Scientist: The target is a DinB-like domain-containing protein from Paenibacillaceae, with this sequence: MQTALDRLNIWMTEVPVKFGGLSEQEISERPQPHKWSRKEILGHLCDSALNNLQRFVRAQYEEQPNTIIKYDQDQWVRLMNYQELPFEHILSFWVSLNKQIAAVWERTPENQLTNGFLLSEEQTVTLQWLIDDYVDHMEHHLNQIFGTK

The starting design is a 72-residue minibinder: LTAEMQEKLKELFGKLVNEYGEENYDEVAEMFEDGVDNMSERSIEFLLQTVEDAGADDAQAAELFMAFAQLN

Predicted structure:
Amino acid sequence: MQTALDRLNIWMTEVPVKFGGLSEQEISERPQPHKWSRKEILGHLCDSALNNLQRFVRAQYEEQPNTIIKYDQDQWVRLMNYQELPFEHILSFWVSLNKQIAAVWERTPENQLTNGFLLSEEQTVTLQWLIDDYVDHMEHHLNQIFGTK
Amino acid sequence: LTAEMQEKLKELFGKLVNEYGEENYDEVAEMFEDGVDNMSERSIEFLLQTVEDAGADDAQAAELFMAFAQLN
């Protein structure tokens, strides 16, 4: 838990600074017509935060194993219309969502971390796994935005 | 990704082509590439281990792939 929380807090500090080093054109341009812009990738991270925040909350009061509600990432980015929104709106949204995730994680009892989620008919994962994967997925995309691996 | 993981991904792709049909090869290839490109290494490793441990047939492998691809 604390490692994932530390990682999340570091990114919440670093991401606004790193975006400050990019022009509006660099943030908004799509590298190819069918690929997301940096702006849209940040929007996808907002969608990931929304869909995972409800999982982190529901795990603590729902009967196990919890059912994972999946989502269509491309449809979400399109319907949320991130490409056409002001960048500062998306950045503020991302920060606020992750501040709330951090707040939930800080109050999550350690004995909740083993709560099970059905990922598929035969496969479960734990809340701890979902927390770690949430940060891993975030870092994957942030490295994509800022030109690291 | 390790060479071992890359080989396992090729095997998984083959299962998806079998499940969705060879006539849909280009669509399956695009779906597979996009899904893998959006997954963390942790998710890919867990997916590949799950398919192997379950002895997943083509339909089960496709279900597992979609579960991980649509998680985040």

Where does it sit?

Colleague: The structures and binding effects here are all computed, and none is measured. The binder meets a helical surface of the target bearing Trp129, the acidic Asp133 and Asp136, and His137 and His140. It also covers strand residues, including Leu119 and Gln123, while its C-terminal end reaches the target's Asn52, Arg55 and the region from Ile68 to Gln73.

Scientist: What impact does Q70L have on binding strength?

Colleague: Predicted binding is essentially unaffected. Gln70, in the binder's fourth helix, rests against target Lys70, and leucine does the same. The amide seems unnecessary for that contact. The starting design remains the current lead.

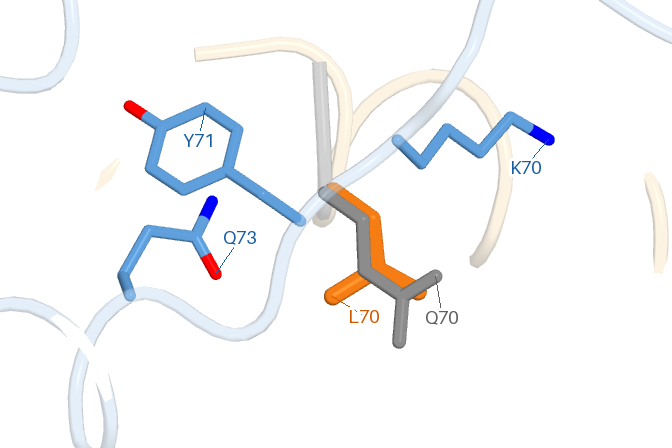
Q70L beside target Lys70, Tyr71 and Gln73, with the old side chain gray, the new one orange and target residues blue. Here and below, any dashes link polar atoms that lie close in one sampled model; a bond that most other predictions lack is treated as absent in the text.

Scientist: What's the verdict on M39T?

Colleague: Detrimental in the prediction, so methionine stays. Either residue at this binder loop position only grazes target His140. Elsewhere, some contacts form, but binder Ala67 leaves target Leu119 and binder Asn72 loses its hydrogen bond to target Asn52. The shorter, branched threonine may act indirectly, by changing how the binder sits.

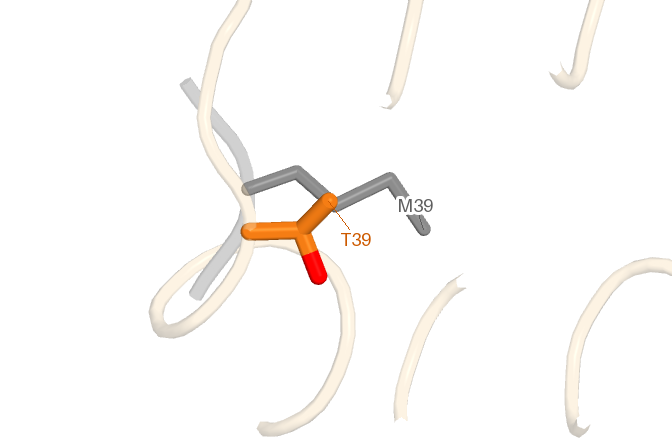
M39T, with no target residue near enough to be drawn.

Scientist: If Q70G were made, would binding suffer?

Colleague: No, it's expected to hold steady, and the current lead stands. Glycine has no side chain to lay against target Lys70, and only brushes it, Tyr71 and Gln73. Together with the leucine variant, this suggests the side chain contributes little.

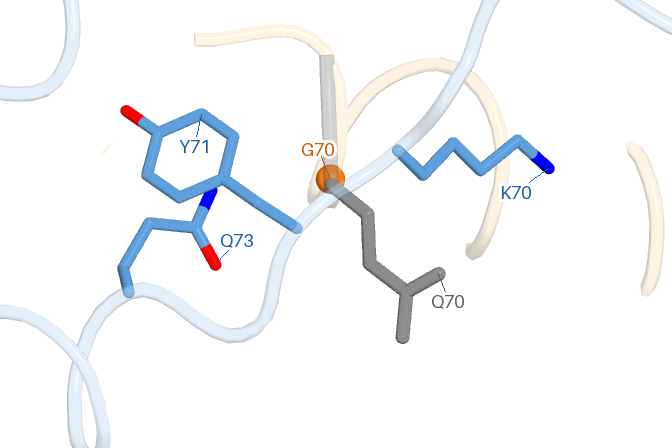
Q70G with target Lys70, Tyr71 and Gln73.

Scientist: How does T50A affect binding strength?

Colleague: Predicted strength increases, and this variant becomes the current lead. In the binder's third helix, alanine touches target Gln123 just as threonine does, while binder Asn72 gains a backbone hydrogen bond to target His44. Alanine is smaller and favors a helix more, and either property might help.

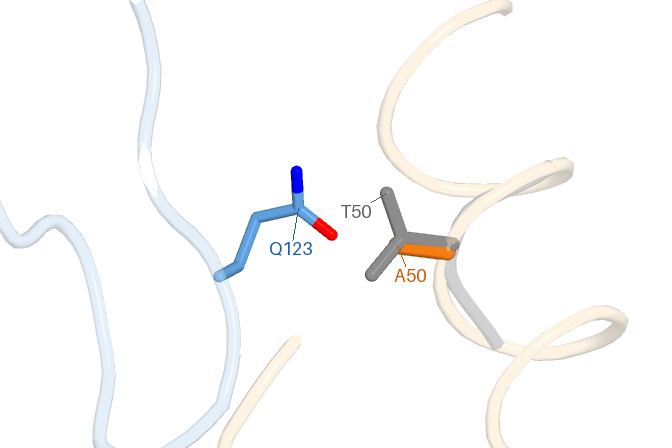
T50A with target Gln123.

Scientist: Your verdict on E63N/N72I?

Colleague: Strongly detrimental, as modelled, so neither is kept. In the binder's fourth helix, Glu63 lies near the like-charged target Glu121, whereas asparagine makes no lasting contact. At the binder's terminus, isoleucine adds nonpolar contact and still makes backbone hydrogen bonds, but cannot reproduce Asn72's side-chain bonds to target Asn52 and Asp133. Binder Ala69 also loses its backbone bond to target Gln73. Those polar losses are a plausible cause, though this variant doesn't separate the replacements.

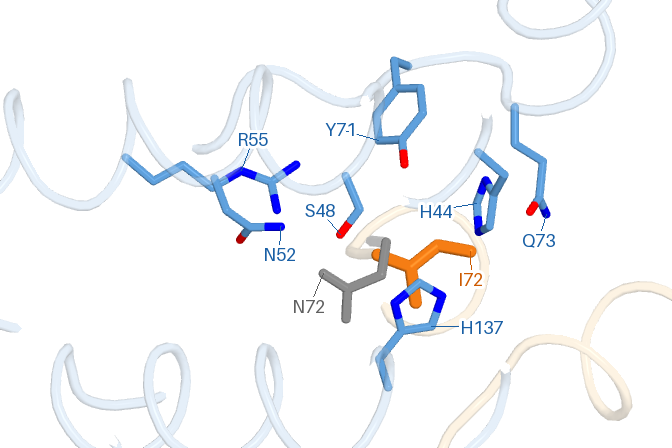
N72I among target residues including His44, Asn52, Gln73 and His137.

Scientist: Would binding suffer from M39T now that Ala50 is in place?

Colleague: Yes, it's predicted to suffer badly, and Met39 stays. Both residues again only skim target His140. Binder Asn72 loses hydrogen bonds to target His44 and Asn52 and gains a backbone bond to Ser48. The Asn52 bond disappears in both threonine variants, which supports an indirect effect on the terminus.

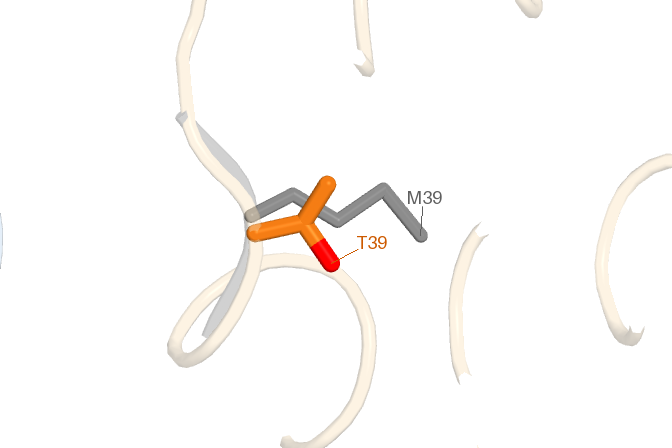
M39T, with no target residue within drawing range.

Scientist: What does N72T do to binding strength?

Colleague: Computed strength decreases, so Asn72 stays. Threonine keeps contact with target His137, makes backbone hydrogen bonds and bonds to target Gln73, but asparagine's side-chain bonds to target Asn52 and Asp133 are gone. Polarity alone seems insufficient; the amide's reach and geometry probably matter.

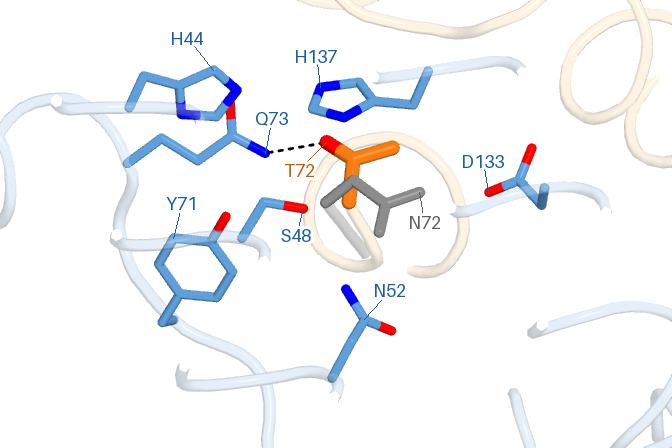
N72T among target residues including Asn52, Gln73, Asp133 and His137.

Scientist: And the verdict on E63D?

Colleague: Neutral, by prediction, leaving the current lead unchanged. The shorter aspartate keeps the negative charge but no longer sits close to target Glu121 or holds any other target contact. Merely withdrawing that charge appears to offer little.

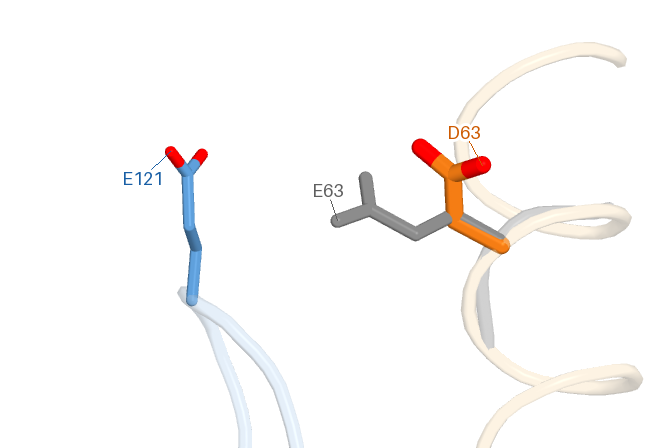
E63D with target Glu121.

Scientist: If we made L71I, would binding suffer?

Colleague: Yes, modelled binding weakens, so leucine is retained. In the binder's terminal loop, Leu71 nestles among target Ile68, Leu119, Trp129 and Leu130. Isoleucine preserves the backbone hydrogen bond to target Arg55 but loses Ile68 and Leu130. Binder Ala50 also parts from target Gln123, and binder Asn72 loses its bond to target His44. Branching nearer the backbone apparently fits this hydrophobic pocket less well.

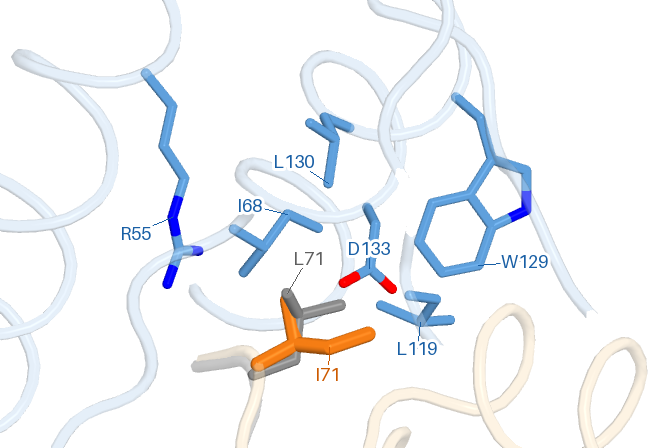
L71I among target residues including Arg55, Ile68, Leu119, Trp129 and Leu130.

Scientist: What's the impact of F46A?

Colleague: Binding is predicted to strengthen, and F46A joins T50A in the current lead. Phe46, in the binder's third helix, contacts target Gln123, Val125 and Trp129, while alanine touches only Trp129. The contacts don't explain the gain. Perhaps the ring is too bulky for the helix to settle comfortably.

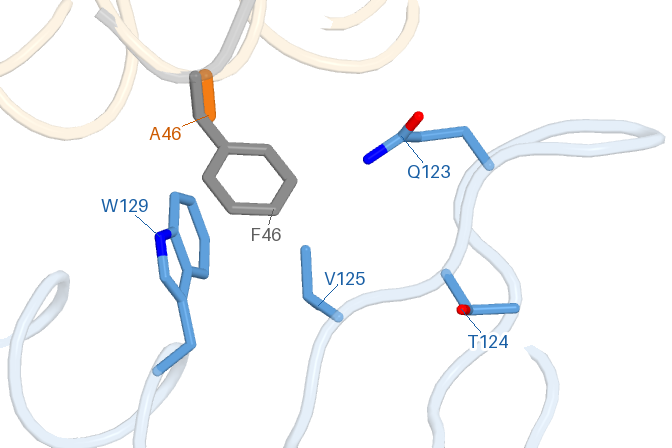
F46A with target Gln123, Thr124, Val125 and Trp129.

Scientist: How do you judge A50L?

Colleague: Detrimental to predicted binding, so alanine stays. Leucine still leans on target Gln123, but binder Phe68 loses its own contact with that residue. Leucine suits helices well, so alanine's advantage over both it and threonine points to limited room.

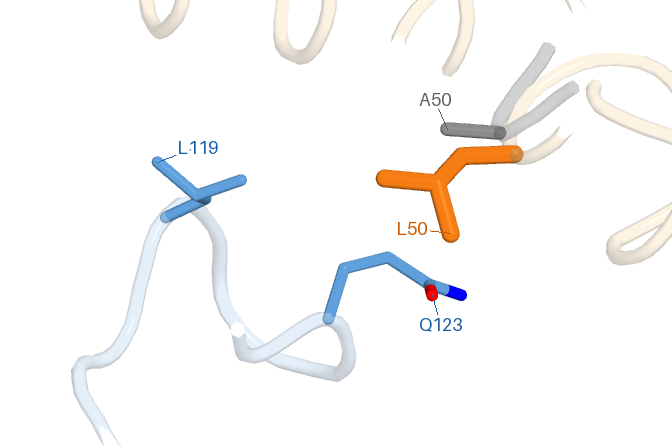
A50L with target Leu119 and Gln123.

Scientist: Would S40E hurt binding?

Colleague: Yes, severely in the prediction, and it isn't kept. In the current lead, binder loop residue Ser40 hydrogen-bonds to target Asp133 and lies against Asp136. The glutamate variant can't be placed reliably, so its contacts are unknown. A longer, negative side chain beside these aspartates would plausibly cause both crowding and repulsion.

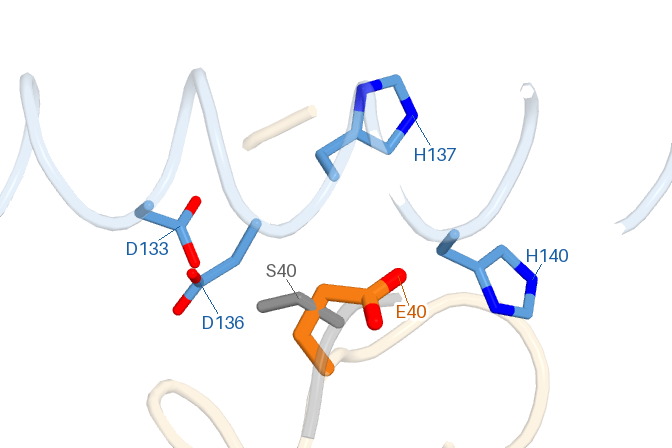
S40E with target Asp133, Asp136, His137 and His140.

Scientist: How does D37A/A54Q change binding strength?

Colleague: Computed strength increases, and both replacements enter the current lead. In the binder's second helix, Ala37 keeps aspartate's backbone hydrogen bond to target His140. In the third, Ala54 has no persistent target contact, but glutamine hydrogen-bonds to target Gln123 and the backbone of Glu122. Binder Asn38 loses a bond to target His137. Glutamine's reach may account for the gain, but removing an acid could also contribute.

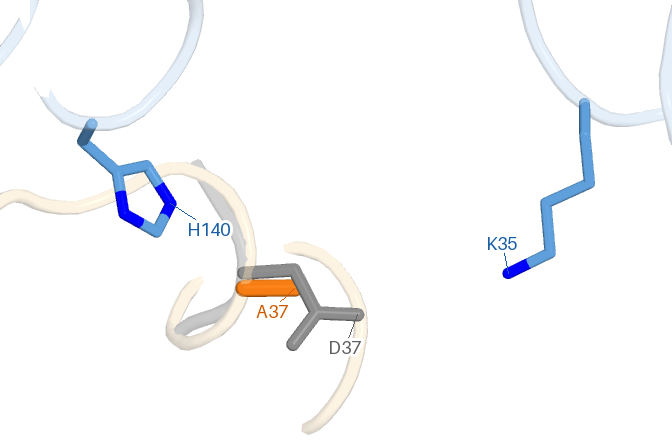
D37A with target Lys35 and His140.

Scientist: What's the verdict on A50T/A67Q?

Colleague: Predicted to be highly detrimental, so both alanines stay. Thr50 adds a hydrogen bond to target Gln123, but binder Gln54 loses its bonds to target Glu122 and Gln123, and binder Leu64 loses Gln123 too. In the binder's fourth helix, position 67 trades hydrophobic contact with target Leu119 for contact with Lys70. Either larger residue could be disturbing the fit against the strands.

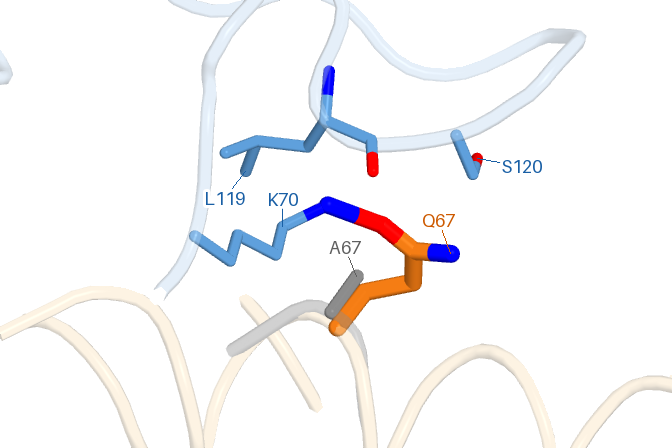
A67Q with target Lys70, Leu119 and Ser120.

Scientist: If R42S/S43R were made, would binding suffer?

Colleague: No, modelled binding holds steady, and the current lead stands. Both sit in the binder's third helix. Arg42 forms a salt bridge with target Asp136 and lies along Trp129, Asp132 and Asp133, though near the like-charged Arg7; serine just hydrogen-bonds to Asp136. Position 43 goes from a hydrogen bond to a salt bridge with target Asp133. Elsewhere, binder Gln70 and Asn72 gain hydrogen bonds, while binder Ser40 and Ala50 lose contacts. The changes may balance because the acidic patch still faces an arginine and a serine.

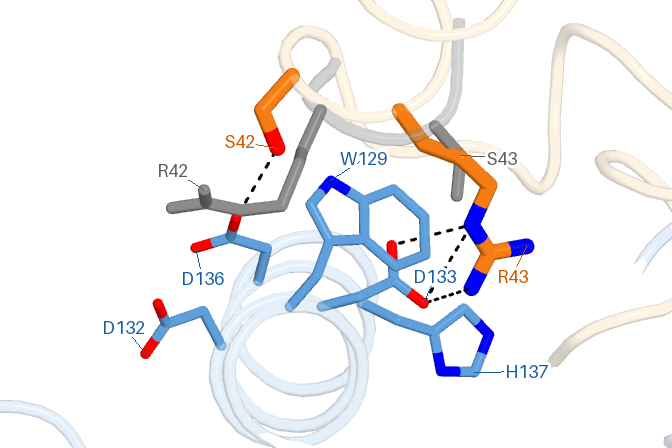
R42S/S43R with target Trp129, Asp132, Asp133, Asp136 and His137.

Scientist: What impact does N38L/E63R have?

Colleague: Predicted binding strength increases, and both are carried forward. Asn38, in the binder's second helix, hardly reaches the target, whereas leucine settles against its Trp36 and Gln73. Binder Glu63 touches target Ser120 near the like-charged Glu121; arginine instead forms a salt bridge with Glu122. Binder Gln54 gains contact with that glutamate too, while binder Ala50 leaves target Gln123. Both nonpolar contact and charge pairing could help, and their shares can't be separated.

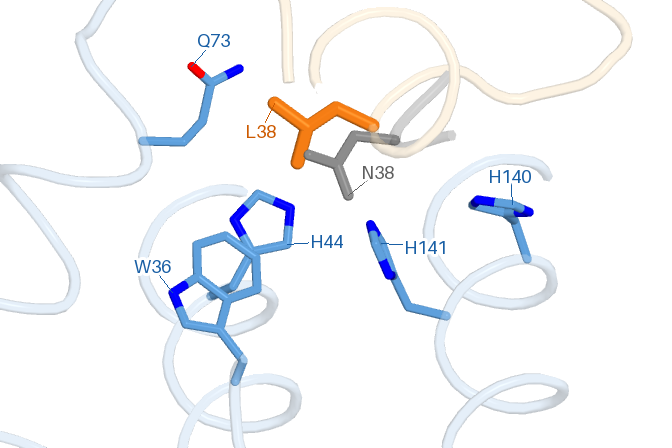
N38L with target Trp36, His44, Gln73, His140 and His141.

Scientist: Which design is best overall?

Colleague: That variant, carrying D37A/N38L/F46A/T50A/A54Q/E63R. It's predicted to bind far better than the start, with a confidently modelled interface. Its sequence is: LTAEMQEKLKELFGKLVNEYGEENYDEVAEMFEDGVALMSERSIEALLQAVEDQGADDAQAARLFMAFAQLN

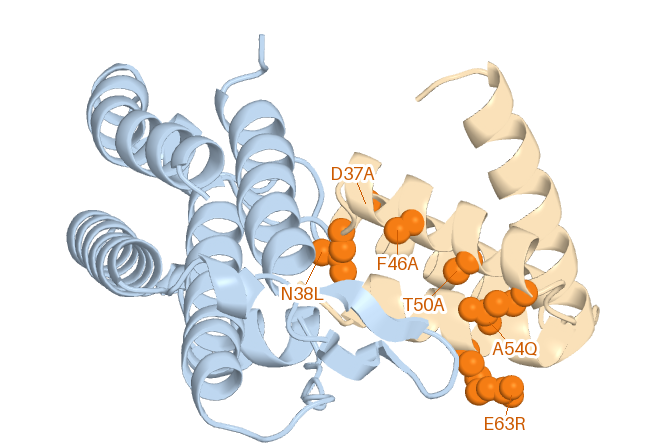
The whole final complex, with the target pale blue, the binder pale orange and side chains that differ from the start as orange spheres.

Scientist: So what does this target want from a binder?

Colleague: The predictions favor a terminus with Leu71 filling the target's hydrophobic pocket and Asn72 bonding to target Asn52 and Asp133. Nearby, binder Ala67 and Phe68 cover target Leu119. Small residues suit binder positions 46 and 50. The target's acidic patch is matched by serine at binder position 40 and an arginine and serine at 42 and 43, in either order. Binder Ala37 with the hydrogen-bonding Gln54, and the nonpolar Leu38 with the positive Arg63, are favored as pairs. Position 70 is tolerant.

In the binder, the predictions argue against glutamate at 40, threonine at 39, bulk at 46 or 50, isoleucine at 71, losing the amide at 72, and enlarging 50 and 67 together.